Side-chain edits to a minibinder against a bacterial CheW-like domain-containing protein

The binder covers a largely hydrophobic surface of the target, formed by strands, neighboring loops and a helix near the C-terminus. The target is a bacterial CheW-like domain-containing protein, and the binder has 73 residues. All structures are models, and every effect on binding is predicted from them rather than measured.

Target sequence: MEEREGRTEEKISQVVCFMFADEQYAVDITSVKEVIHARKITPVPQMPDFTLGVINIRGNIIPVFDLRKKFGLEEKAFDNETKMIVVDVDEAQICFVVDEILDNVKIPASSVAPAPSVKMRIKRECIKGIGKLEDRMIIILDLRRLNESILEDIKALSFKE

Starting binder sequence: GEEDEDFDYLSDDEIIMRMMDQLRNSPPGSPAGEYWYLMLARIAEANPGEQSPVSIRLRELVRQYEEEQAAQQ

Backbone model:
Amino acid sequence: MEEREGRTEEKISQVVCFMFADEQYAVDITSVKEVIHARKITPVPQMPDFTLGVINIRGNIIPVFDLRKKFGLEEKAFDNETKMIVVDVDEAQICFVVDEILDNVKIPASSVAPAPSVKMRIKRECIKGIGKLEDRMIIILDLRRLNESILEDIKALSFKE
Amino acid sequence: GEEDEDFDYLSDDEIIMRMMDQLRNSPPGSPAGEYWYLMLARIAEANPGEQSPVSIRLRELVRQYEEEQAAQQ
Repeated sequence: MEEREGRTEEKISQVVCFMFADEQYAVDITSVKEVIHARKITPVPQMPDFTLGVINIRGNIIPVFDLRKKFGLEEKAFDNETKMIVVDVDEAQICFVVDEILDNVKIPASSVAPAPSVKMRIKRECIKGIGKLEDRMIIILDLRRLNESILEDIKALSFKE
Repeated sequence: GEEDEDFDYLSDDEIIMRMMDQLRNSPPGSPAGEYWYLMLARIAEANPGEQSPVSIRLRELVRQYEEEQAAQQ
């Protein structure tokens, strides 16, 4: 027996939460392919400083980015909490270094606010929204916009350094 | 130091070879292909006099890719 229509159900997003620069960030869990311990990164010359290089995961080479460097945020040295998150976006696989993985969180649409037009530490166009749950403020990243911003910065780099 | 979950250490040349394969296997104009082309071009330009077999293949691939992109303009 099909339920009568006309009812709006609240959308719930599930995200993977992580830390950098003492703030909580997140990406959609459906975009996450795996989370691994930080490993040796092979540098690529003449790239922006936020492009750390590439890693090899079972024969698949994946580019690695440090969003702290891209957005001019506070950095800490790699330690035992440091993780790498591999995500799929626009048919590319890319990897981010994060200071710490926290948890997976279900965020109802009613708990997500638009990013404010001022006072954000990262580019507003890279923010999908702000999840507010109890005592947590979680910056939800827009992976497509972030990927476009990364490529734009790489393309803009002069070969002189 | 760091050890262990990394079962797949490859030499730099092997990494470059895999990146070249990934570029060749990427759909034209895809973001994945753009990442590989940009990185491979930077590696080739950083080592213009390098004569290893991998470096020679790398420079040839980059040249061919650029010619193909120019022809599609």

The binder's first helix lies against target I61, while its second runs from target A92 and N147 to target P45. Edits always refer to the binder. Each variant is made from and compared with the template, the best design so far.

P31->S, in the second helix, is expected to enhance affinity. Proline only grazes target D90, A92, N147 and L151, whereas serine hydrogen-bonds to target N147. A small polar side chain probably suits this partly polar spot. The variant becomes the template.

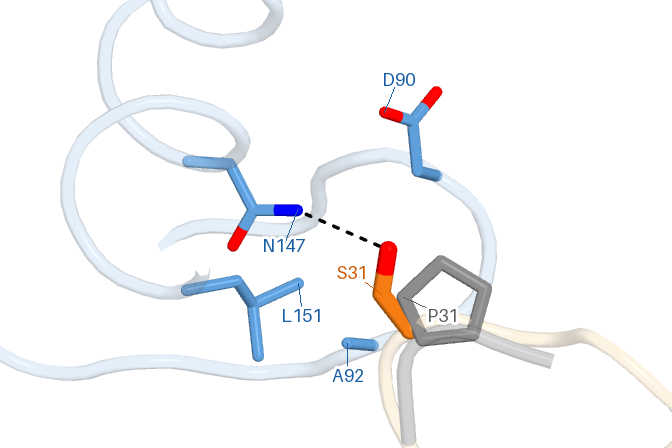
P31->S beside target D90, A92, N147 and L151, with the old side chain gray, the new one orange and target residues blue. Dashes in these pictures mark polar contacts in a single prediction; the text counts only contacts that most of the models share.

Together, L10->F, R18->M, M19->A and Y35->R are expected to reduce affinity sharply. Binder Y35, in the second helix, fills a pocket lined by target F65, A92, I94, I150, L151 and I154 and hydrogen-bonds to target N147. Arginine keeps only the N147 bond and the I154 contact. In the first helix, M18 loses the hydrogen bond to the target G59 backbone and A19 scarcely reaches target I61, while loop residue F10 still meets target N56. Charge in a hydrophobic pocket is a plausible cause, but no edit is isolated.

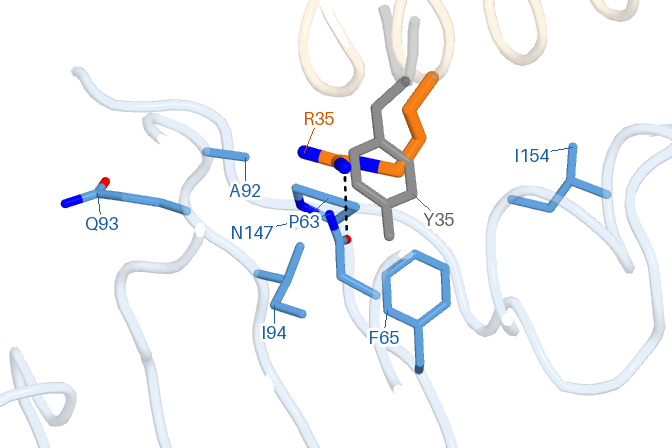
Y35->R among target P63, F65, A92, Q93, I94, N147 and I154.

Y35->I alone leaves predicted affinity about the same. Isoleucine gives up the tyrosine's pocket contacts and hydrogen bond and rests on target P63, while binder E34 gains contact with target L151. The contacts do not explain why so large a loss is tolerated, though the side chain does remain hydrophobic. The template keeps Y35.

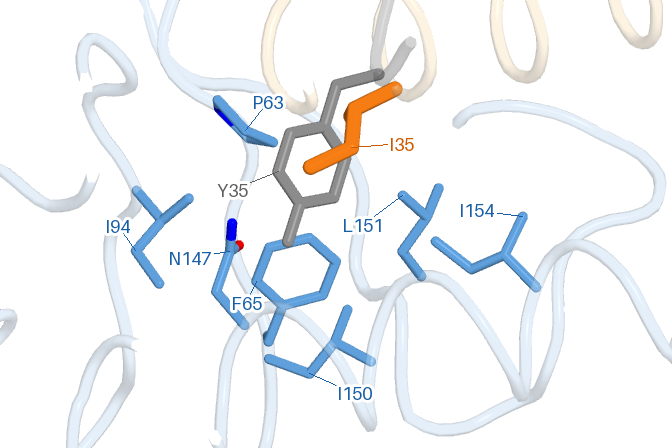
Y35->I with target P63, F65, I94, N147, I150, L151 and I154.

The combination of F7->L, W36->M, A44->V and E45->H is expected to enhance affinity. In the second helix, E45 hardly reaches target Q46, whereas histidine hydrogen-bonds to it and lies against target F159. Binder R42 also gains a bond to the target L157 backbone. In the same helix, M36 only brushes the target surface around I61 and P63 that tryptophan covered. Position 44 and loop position 7 make no lasting contact before or after. The new contacts near H45 may account for the gain, but the edits cannot be separated. All four enter the template.

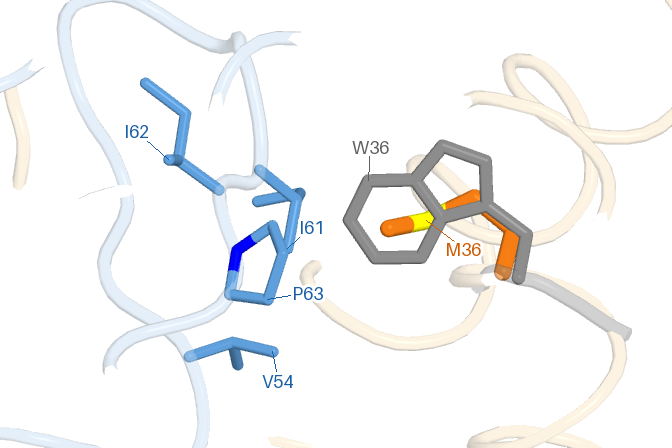
W36->M near target V54, I61, I62 and P63.

With S31->D, little change in affinity is expected. Aspartate preserves the hydrogen bond to target N147 and adds contact with target L151, but brings a negative charge close to target D90. These effects may cancel, and serine stays.

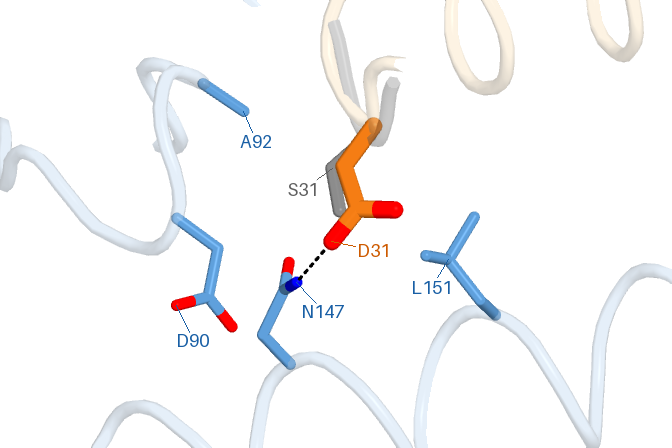
S31->D with target D90, A92, N147 and L151.

A32->L, in the second helix, is also predicted to be neutral. Both side chains rest on target A92, so the extra bulk finds no new partner. Binder S31 gains hydrogen bonds to target D90 without evident benefit, and the edit is not kept.

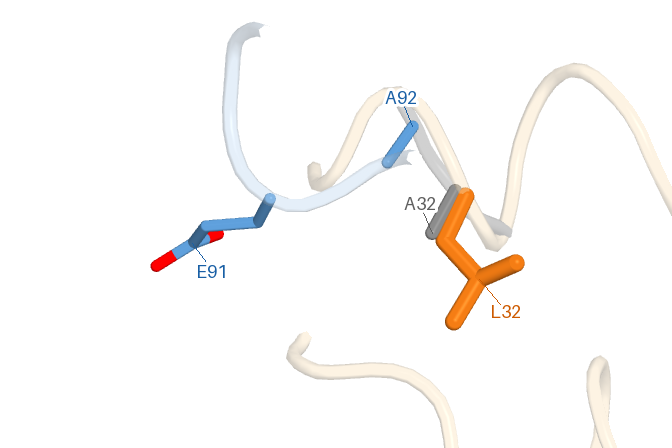
A32->L next to target E91 and A92.

A variant carrying L10->N, I15->Y, A32->V and R42->V is expected to reduce affinity. From the second helix, binder R42 hydrogen-bonds to the backbone of target Q46, I154 and L157. Valine cannot form these bonds, and binder H45 also loses its contacts. N10 leaves target N56, V32 stays on target A92, and Y15 in the first helix extends its contacts to target V54, I55 and N56. The lost arginine network may outweigh this added packing, though it is not tested alone.

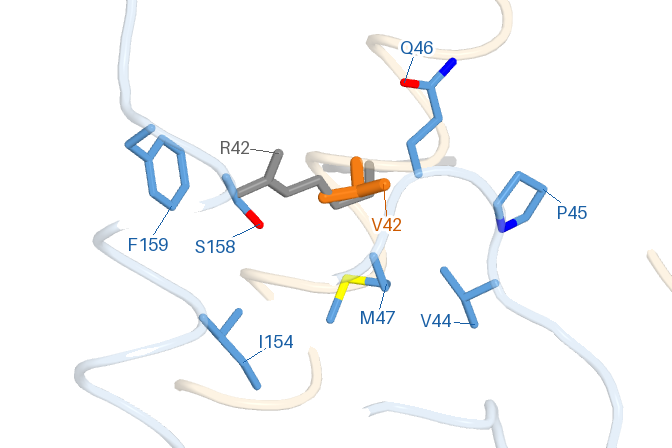
R42->V with target V44, P45, Q46, M47, I154, S158 and F159.

No appreciable change in affinity is expected from I56->R. This position is in the binder's third helix, where neither residue engages the target, and isoleucine is retained.

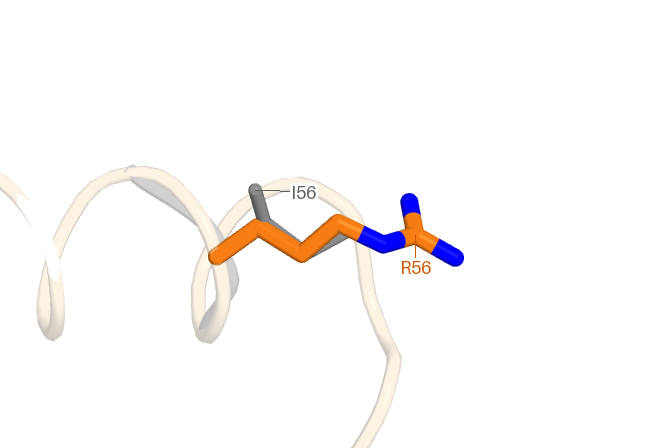
I56->R, with no target residue close enough to draw.

D8->E, P28->L, I56->R and Q64->E together leave expected affinity essentially unchanged. Binder D8, in the N-terminal loop, forms a salt bridge with target R39 and a backbone hydrogen bond to target N56, and glutamate holds neither. These loop contacts therefore seem to contribute little. Loop position 28 and third-helix positions 56 and 64 stay clear of the target. The template stands.

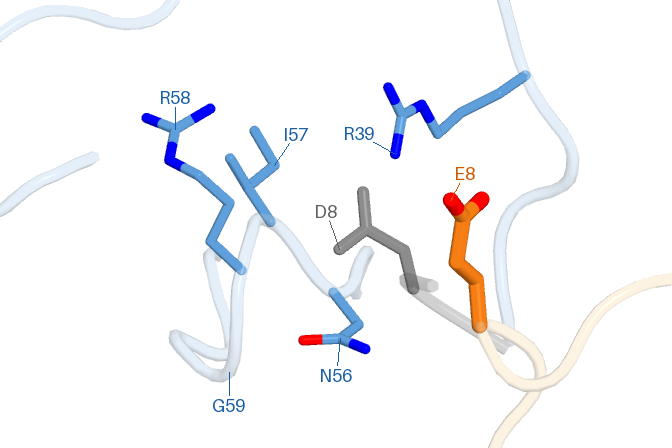
D8->E near target R39, N56, I57, R58 and G59.

On its own, P28->L has little predicted effect on affinity. Neither residue makes steady contact with the target from this loop between the first two helices, and proline remains.

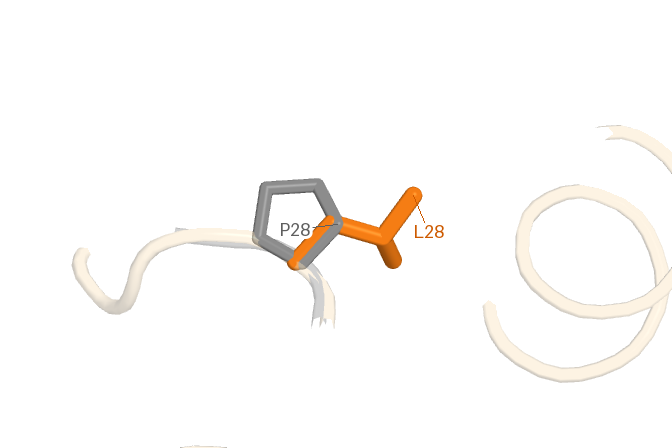
P28->L, with no target residue within drawing range.

For M39->L, affinity is expected to stay near that of the template. Methionine reaches from the second helix to target V44, M47, V54 and P63, while the shorter leucine meets only the first two. Binder S31 gains hydrogen bonds to target D90. Leucine's hydrophobic character may suffice here, but the edit is not adopted.

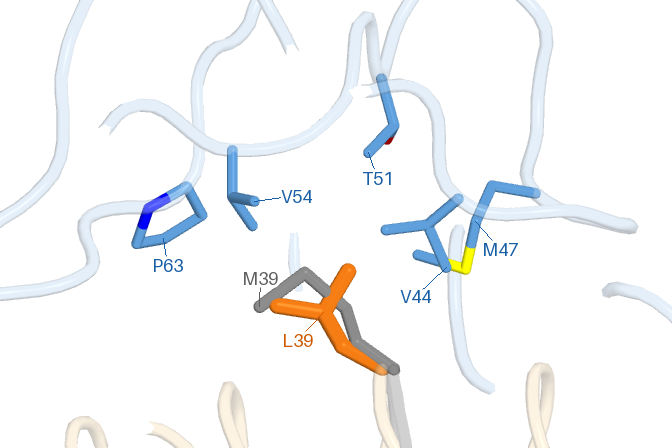
M39->L with target V44, M47, T51, V54 and P63.

Combining D4->P, M20->I, M39->F and H45->N is expected to reduce affinity. Phenylalanine keeps the methionine's partners and adds target T51 and F65, and asparagine preserves the interactions with target Q46 and F159. Loop position 4 and first-helix position 20 have no steady target contact with either residue. The contacts thus offer no explanation for the decline.

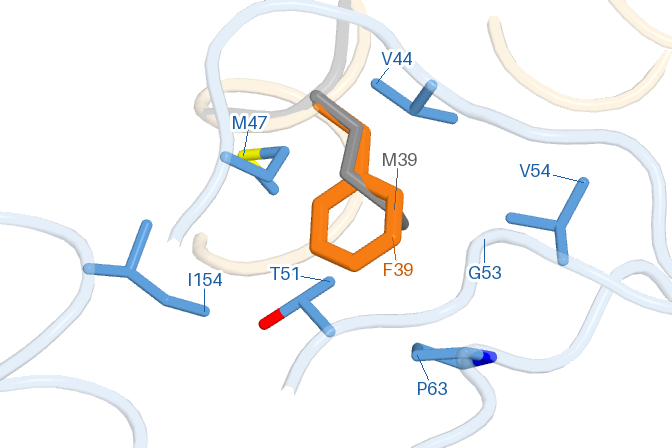
M39->F among target V44, M47, T51, G53, V54, P63 and I154.

E34->V, Y35->D, R42->V and A46->M, all in the second helix, are expected to reduce affinity severely. The model cannot place this binder reliably, so its new contacts are unknown. The edits remove the salt bridge from binder E34 to target K155, the Y35 ring and the R42 hydrogen-bonding group, and enlarge the alanine that sits on target P45 and Q46. Charge at the hydrophobic pocket and loss of the arginine are plausible contributors.

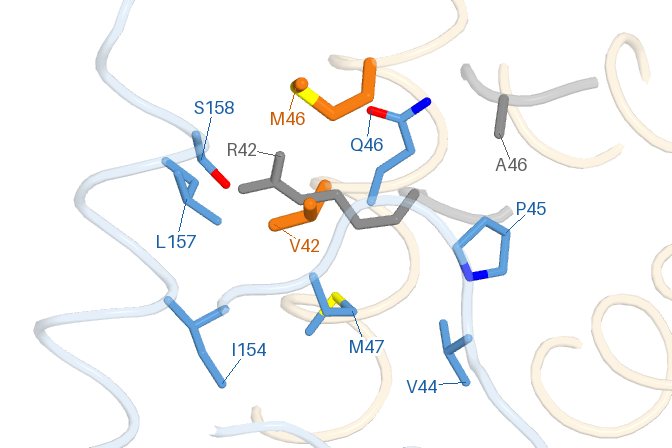
R42->V and A46->M with target V44, P45, Q46, M47, I154, L157 and S158.

By itself, M20->I is expected to reduce affinity. Neither side chain holds a target contact, and the only change is that binder S31 touches target D90, which does not explain the result. A beta-branched residue might disturb the first helix or its packing within the binder. The edit could also account for the decline in the variant containing M39->F.

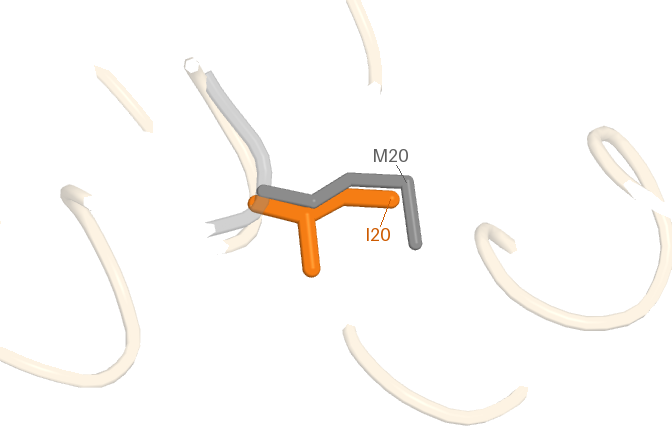
M20->I, with no target residue near enough to show.

Reduced affinity is expected from D6->N, D8->Y, Q22->E and R42->M together. Methionine stays against target Q46 and M47 but lacks the arginine's hydrogen bonds. In the first helix, E22 loses the glutamine's bond to the target I61 backbone. Y8 trades the salt bridge for packing against target R39 and K40, and loop position 6 remains uninvolved. The missing backbone bonds are a likely cause, though their shares are unresolved.

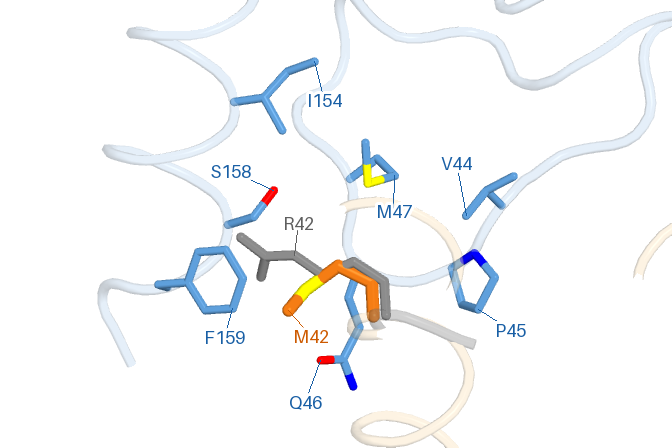
R42->M with target V44, P45, Q46, M47, I154, S158 and F159.

D12->S, I15->T, Q22->N and E34->Q are predicted to leave affinity roughly where it was. In the first helix, S12 gives up a marginal contact with target T42, T15 keeps target T42 but loses target I61, and N22 preserves the bond to the I61 backbone. Q34 replaces the salt bridge to target K155 with a hydrogen bond. Retaining similar polar interactions may explain the tolerance. The template is unchanged.

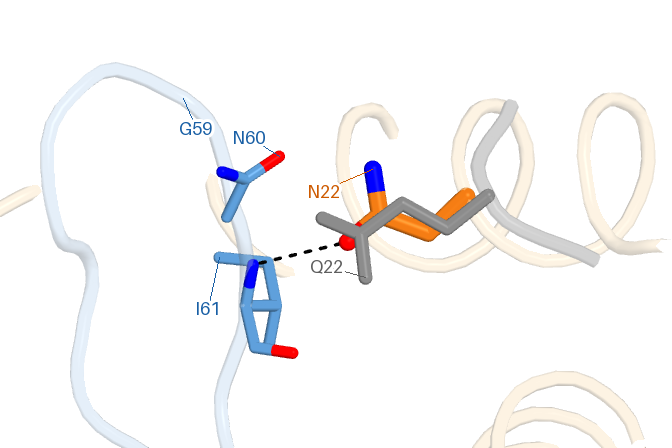
Q22->N beside target G59, N60 and I61.

The best design overall carries F7->L, P31->S, W36->M, A44->V and E45->H. Its interface is modelled with confidence, and it is expected to bind more tightly than the starting design.

Final binder sequence: GEEDEDLDYLSDDEIIMRMMDQLRNSPPGSSAGEYMYLMLARIVHANPGEQSPVSIRLRELVRQYEEEQAAQQ

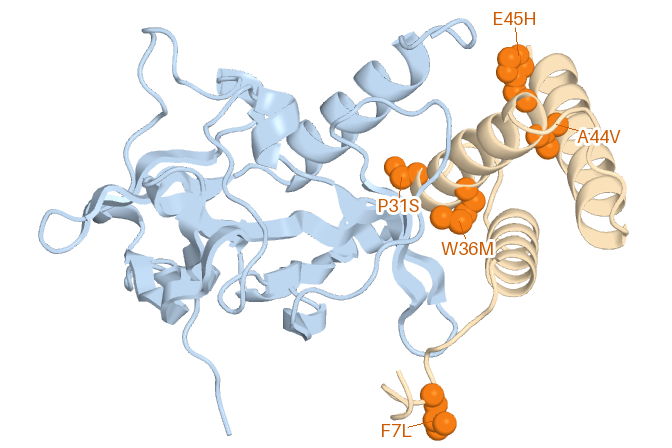
The final complex, with the target pale blue, the binder pale orange and side chains that differ from the start as orange spheres.

Against this target, the predictions favor a second helix that combines a hydrophobic center with hydrogen bonds on either side. Binder positions 35 and 39 suit hydrophobic side chains, tyrosine or isoleucine at 35 and methionine or leucine at 39. Position 31 suits a small polar residue that bonds to target N147, the only gain traced to a single edit. On evidence from combined edits, the predictions also favor arginine at 42 to reach the target backbone, histidine at 45 beside target Q46 and F159, and an amide at 22 for the target I61 backbone. They argue against charge at 35, replacing R42, and isoleucine at 20, while the edits tried at 28 and in the third helix bring no predicted gain.